Nanobody mutations against an Xcc1710-like domain-containing protein

The target was an Xcc1710-like domain-containing protein from a Gammaproteobacteria bacterium.

Target sequence: MKFTLESSSRVNLIRAYSAAEVRVGEQSVRRSCIVTADALITDWEPLSFAEFSAAHLEPLLALQPELVLLGTGPTQRFPSAALRSAFTARGVGLEAMDLGAACRTFNILVQEERRVAAALFFI

Starting nanobody, numbered sequentially rather than by an antibody scheme: EVQLVESGGGLVQPGGSLTLSCAASGFTSSDYSDAWYRQAPGKKRELVAAIGSGGSTVYMDSVKGRFTISRDNAKNSVYLQMNSLRAEDTAVYYCARFDFARRGEISWGQGTLVTVSS

Co-folded model of the target and the binder:
């Protein structure tokens, strides 16, 4: 069996990002979204990190991640204790960082074949 | 021993319908998510639909309105109803379960082939 360089292009990668946009493969996204190696979700309810609460977790956790990267916009912000507890209770890792760091870390972890979801907020 | 077994794949004409089933066994908790993934030759594996422990559903854009994921907890089964099938839906479909009580463990079925062709 022969593995090719095309195997690295068989998963979602974040190709570019800015303060207002992320590009996943060939698709541009200008609102909060969830990205995994296997999925891009653009109809996720919370539009900002400030709105993000435990009520929004089920669609994110349904994607079956072992680790969630929270891109909290231009700067790192910290999730509430209630949010952290919901992840801890389910054995799912949670790391909060600014949007750019989340995009870069996502690509590294996907290429390492980790089951990661990036929950990305611009604001 | 936990196990997921898919069934219901086959050959179908464009515009047709199929129901995929995934029988789960050996799981002891009710806090899990179930998902259907698919992979066509030469393409990336992609999420098709997922259903959370509370019943919330997630769909990829290209299947919204055509596919429906459901779960029957009494039968330990997960279903994917596929309507208005198109040639681009041709793929091997995999059932997957992430059991939150088993911390980071995801279980996969063996796959069932769906071919959409005249």
């Amino acid at each position: 069996m022969k593995f090719t360089l095309e195997s690295s292009s068989r998963v979602n990668l974040i190709r570019a990002y800015s303060a207002a946009e992320v590009r996943v493969g060939e698709q541009s996204v200008r609102r909060s979204c969830i990205v995994t190696a296997d999925a891009l979700i653009t109809d996720w309810e919370p539009l900002s990190f400030a709105e993000f609460s435990a009520a929004h977790l089920e669609p994110l956790l349904a994607l079956q991640p072992e680790l969630v990267l929270l891109g909290t916009g231009p700067t790192q912000r910290f999730p509430s204790a209630a949010l952290r507890s919901a992840f801890t209770a389910r054995g799912v890792g949670l790391e909060a960082m600014d949007l750019g760091a989340a995009c870069r870390t996502f690509n590294i972890l996907v290429q390492e074949e980790r089951r990661v979801a990036a929950a990305l907020f611009f604001i | 021993e936990v196990q997921l077994v898919e069934s219901g794949g086959g050959l179908v004409q464009p515009g047709g319908s199929l129901t995929l089933s995934c029988a789960a066994s050996g799981f002891t908790s009710s806090d899990y998510s179930d998902a259907w993934y698919r992979q066509a030759p030469g393409k990336k594996r992609e999420l098709v639909a997922a259903i959370g422990s509370g019943g919330s559903t997630v769909y990829m854009d290209s299947v919204k309105g055509r596919f429906t994921i459901s779960r029957d907890n009494a039968k330990n089964s997960v279903y994917l109803q596929m309507n208005s099938l198109r040639a681009e839906d041709t793929a091997v479909y995999y059932c997957a379960r992430f059991d939150f009580a088993r911390r980071g463990e995801i279980s996969w079925g063996q796959g069932t082939l769906v071919t959409v062709s005249s």

All structures and effects on binding were computed, and none was tested by experiment.

The first design carried F98V/F100Y in CDR3. Phe98 had rested against the target's Gln64 and Pro65, and Phe100 against its Leu61, Arg90 and Val92. The pair was predicted to boost binding and became the running best. Val98 kept only the Gln64 contact, while Tyr100 stayed against Arg90 and Val92 and hydrogen-bonded to the Leu61 backbone. The added hydroxyl may have anchored the ring, but neither mutation was tried alone.

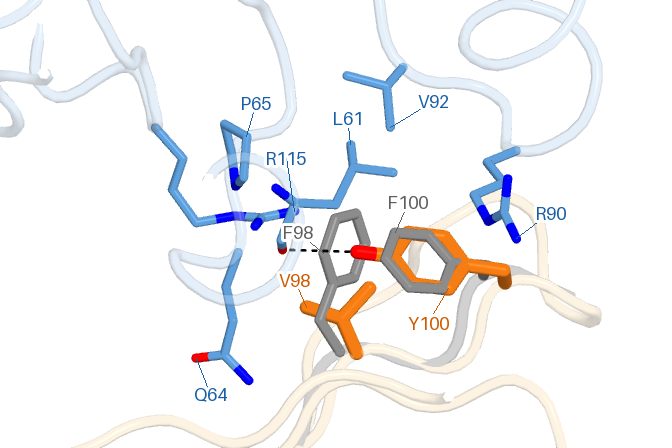
F98V/F100Y near target Leu61, Gln64, Pro65, Arg90 and Val92, with old side chains gray, new ones orange and target residues blue. In every panel, a dashed line is a polar contact in that particular model; the discussion ignores those that don't recur across predictions.

D31G/Y100E changed Asp31 in CDR1, which formed a salt bridge with target Arg90, and Tyr100, which lay against the same arginine. Predicted binding was far weaker than for the running best. The nanobody could not be placed reliably, perhaps because it had lost both a charge pair and a ring covering nonpolar surface.

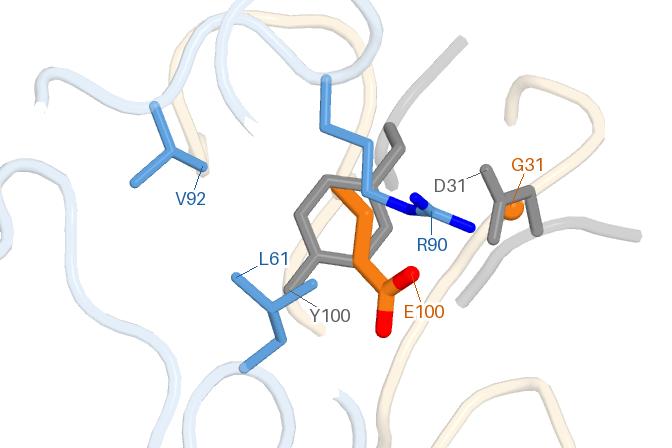
D31G/Y100E laid onto the earlier pose, with target Leu61, Arg90 and Val92.

G104R replaced a CDR3 glycine whose backbone hydrogen-bonded to target Arg115. It came out ahead in the prediction and was carried forward in the running best. Arg104 hydrogen-bonded to the backbone of target Gln64 and Pro65, lay along Pro65, Glu66 and Gly91, and made a backbone-to-backbone bond with Arg90. Binder Arg103 gained a bond to the target's Thr88 backbone, while binder Ser53 lost one to Glu58. Arginine's reach and hydrogen-bond donors probably suited the carbonyls of this target loop.

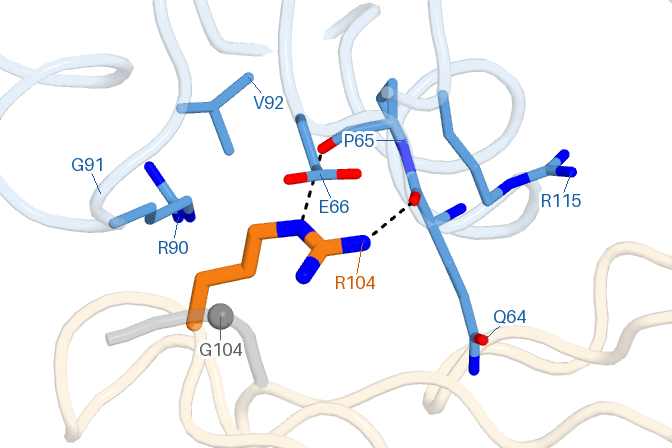
G104R with target Gln64, Pro65, Glu66, Arg90, Gly91 and Arg115.

Y59S altered a CDR2 tyrosine that only grazed target Ala39. Predicted binding was essentially unchanged, and the running best stood. Ser59 was just as peripheral, and binder Ser56 picked up a contact with target Pro59. The ring apparently contributed little.

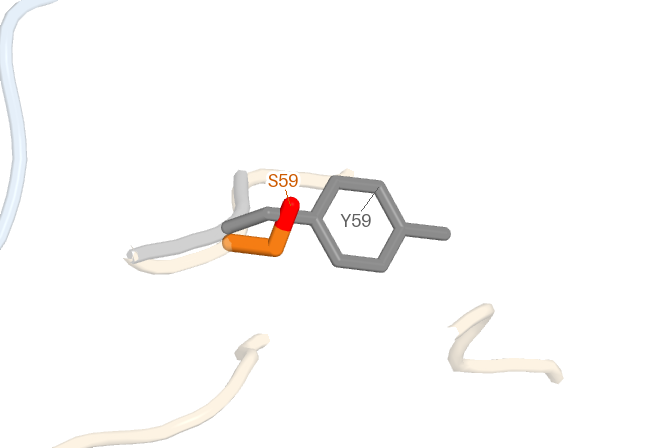
Y59S, with no target residue near enough to be drawn.

S33D changed a CDR1 serine that nestled against target Ala62 and Gln64 and hydrogen-bonded to both. The calculation strongly disfavored it and gave no dependable binding arrangement. A larger, charged side chain probably fitted poorly here, and aspartate could not donate a hydrogen bond to the Ala62 backbone as serine could.

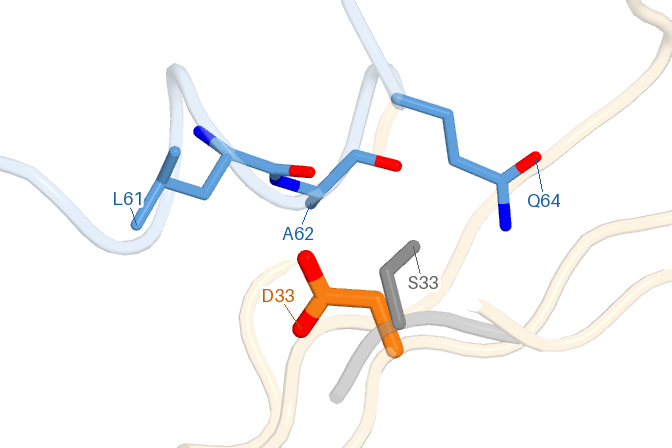
S33D superimposed on the earlier pose, beside target Leu61, Ala62 and Gln64.

G54A/Y59L combined two CDR2 mutations. The Gly54 backbone had hydrogen-bonded to target Glu58, and Tyr59 had brushed Ala39. The design came out level with the running best in the prediction and was not kept. Ala54 preserved the bond and also leaned on Glu58, while Leu59 remained marginal. A few contacts appeared elsewhere, but binder Arg103 lost its bond to target Thr88, so gains and losses may have cancelled.

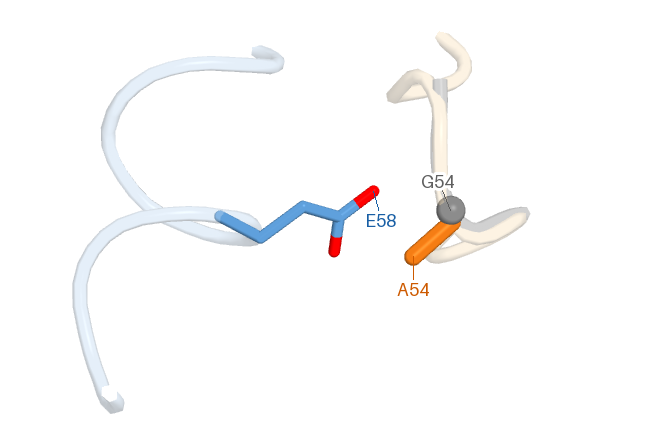
G54A next to target Glu58.

V58A/R104S shortened Val58 in CDR2, which touched target Ile41 and Leu63, and Arg104, which spanned the target's Gln64 to Glu66 loop, Arg90 and Gly91. Predicted binding hardly moved, and the running best was retained. Ala58 reached only Leu63, while Ser104 gave up the loop contacts but kept the backbone bond to Arg90 and added another from its side chain. That bond, and a restored one from binder Ser53 to target Glu58, may have offset the losses.

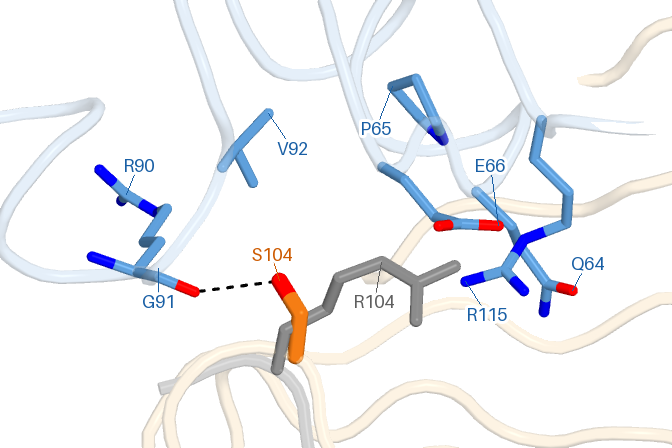
R104S with target Gln64, Pro65, Glu66, Arg90 and Gly91.

V58D put aspartate where valine met target Ile41 and Leu63. This design was predicted to bind much more weakly than the running best, and no convincing complex emerged. The likely cost was stripping water from a carboxylate to set it against hydrophobic side chains.

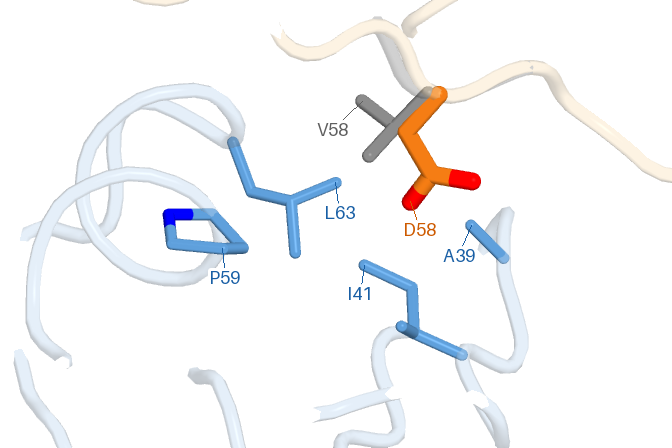
V58D laid onto the earlier pose, among target Ala39, Ile41, Pro59 and Leu63.

G52N/R104H changed Gly52 in CDR2, just within reach of target Glu58 and Ala62, and Arg104, with its bonds to the target backbone. It came out far behind in the prediction, and its position on the target was uncertain. Asparagine may have crowded the target helix, or histidine may have failed to replace arginine's bonds; the two effects could not be separated.

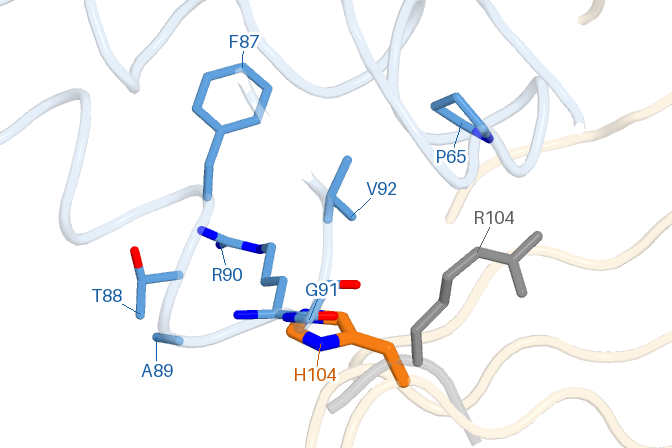
R104H superimposed on the earlier pose, near target Pro65, Thr88, Arg90 and Gly91.

Y100H exchanged the tyrosine that bonded to the target's Leu61 backbone and sat among Leu61, Arg90 and Val92. It was predicted to diminish binding sharply. His100 touched only Arg90, the nanobody shifted, and binder Ser33 lost hydrogen bonds to target Ala62 and Gln64 while gaining one to Leu61. The smaller, more polar ring probably could not fill the site.

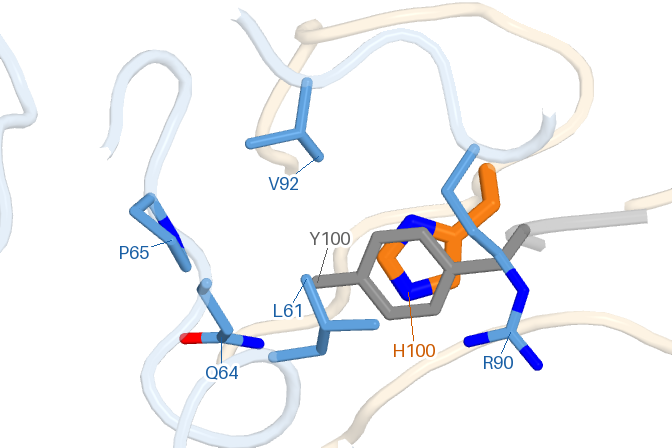
Y100H with target Leu61, Gln64, Pro65, Arg90 and Val92.

A35L enlarged a CDR1 alanine in faint contact with target Gln64. Predicted binding was much weaker than for the running best. Leu35 only skimmed Ala62 and Gln64, but the nanobody moved and its Ser33 lost hydrogen bonds to both. The added bulk seems to have disturbed the close fit nearby.

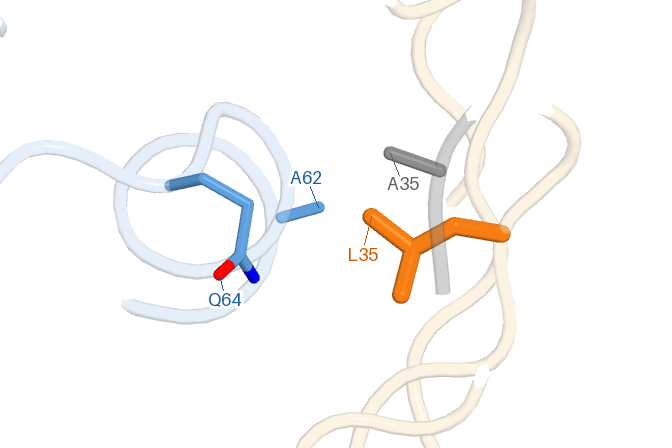
A35L beside target Ala62 and Gln64.

S53T/V58A changed Ser53 in CDR2, at the fringe of target Glu58, and Val58, which rested on Ile41 and Leu63. The calculation neither favored nor disfavored it, so the running best stayed. The Thr53 backbone bonded to Glu58, Ala58 again touched only Leu63, and binder Ser56 shifted its packing from target Glu58 to Pro59. A smaller nonpolar residue at binder position 58 appeared tolerable in both pairings.

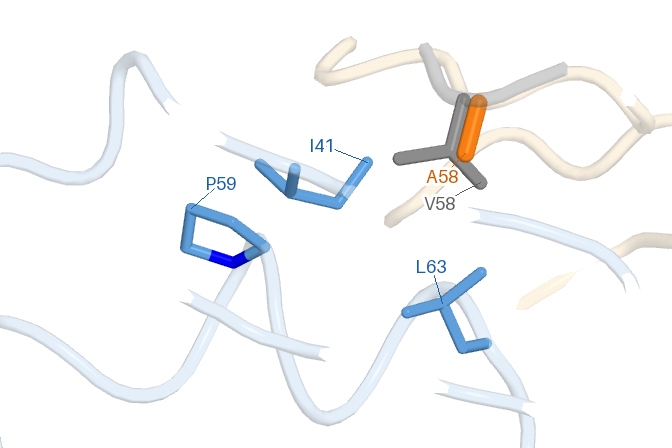
V58A with target Ile41, Pro59 and Leu63.

Y100I placed a branched aliphatic side chain where tyrosine contacted target Leu61, Arg90 and Val92. The calculation heavily disfavored it, and no reliable placement was found. Hydrophobicity alone was apparently insufficient without the length, flat ring and hydroxyl of tyrosine.

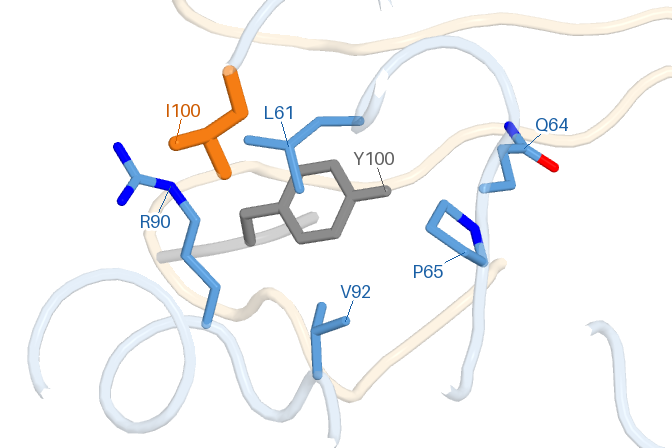
Y100I laid onto the earlier pose, near target Leu61, Arg90 and Val92.

S56G/R104I changed Ser56 in CDR2, which held target Glu58 through both backbone and side chain, and Arg104, which bonded to the target backbone at Gln64, Pro65 and Arg90. The design was predicted to bind far more weakly than the running best. In a shifted complex, Gly56 kept only its backbone bond, while Ile104 touched target Glu66 and Gly91 and bonded through its backbone to Arg115. Losing side-chain hydrogen bonds at either position could have been responsible.

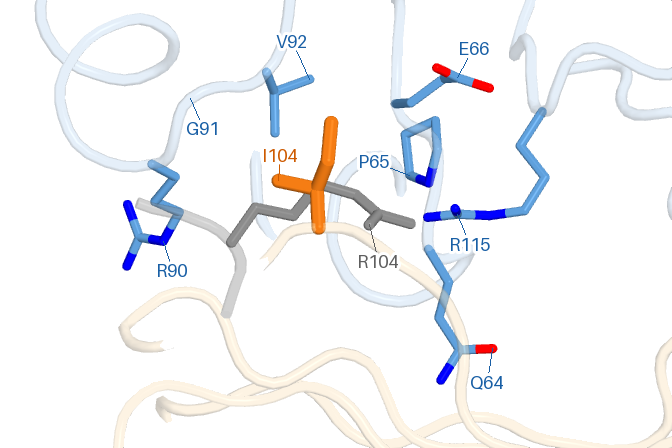
R104I with target Gln64, Pro65, Glu66, Gly91 and Arg115.

D31W replaced the aspartate that paired with target Arg90. It fell far behind the running best in the prediction, with no trustworthy arrangement of the two chains. Like D31G/Y100E, it removed the salt bridge, which suggested that this pairing mattered, although tryptophan's bulk may also have interfered.

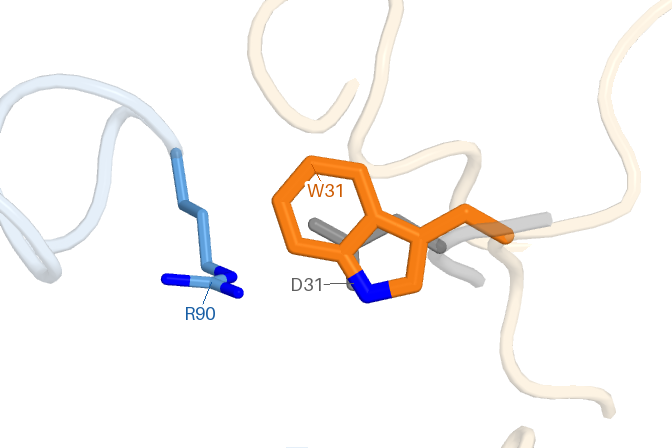
D31W superimposed on the earlier pose, beside target Arg90.

The best design overall was F98V/F100Y/G104R, which had a confidently modeled interface and was predicted to bind far more tightly than the starting nanobody.

Final sequence: EVQLVESGGGLVQPGGSLTLSCAASGFTSSDYSDAWYRQAPGKKRELVAAIGSGGSTVYMDSVKGRFTISRDNAKNSVYLQMNSLRAEDTAVYYCARVDYARRREISWGQGTLVTVSS

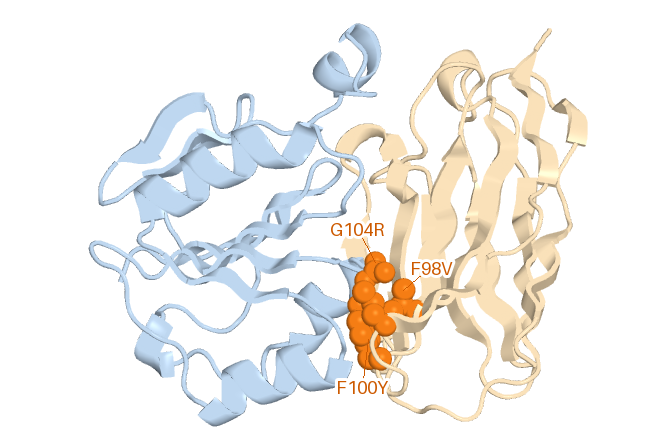
The whole final complex, with the target pale blue, the binder pale orange and the F98V/F100Y/G104R side chains as orange spheres.

The predictions favored a binder that hydrogen-bonded to the target's backbone from Leu61 to Pro65 and around Arg90. On the binder, this meant tyrosine at 100 rather than histidine or isoleucine, a small hydrogen-bond donor at 33, and arginine at 104, where serine was also tolerated alongside V58A. The favored design also kept an acidic Asp31 opposite target Arg90, a small nonpolar residue at 58 against target Leu63, and binder Gly54 to Ser56 around target Glu58. Binder position 59 accepted varied side chains. The changes to avoid were negative charge at binder positions 33 and 58, extra bulk at 35 and loss of the Asp31 salt bridge, along with G52N/R104H and S56G/R104I, which were judged only as pairs.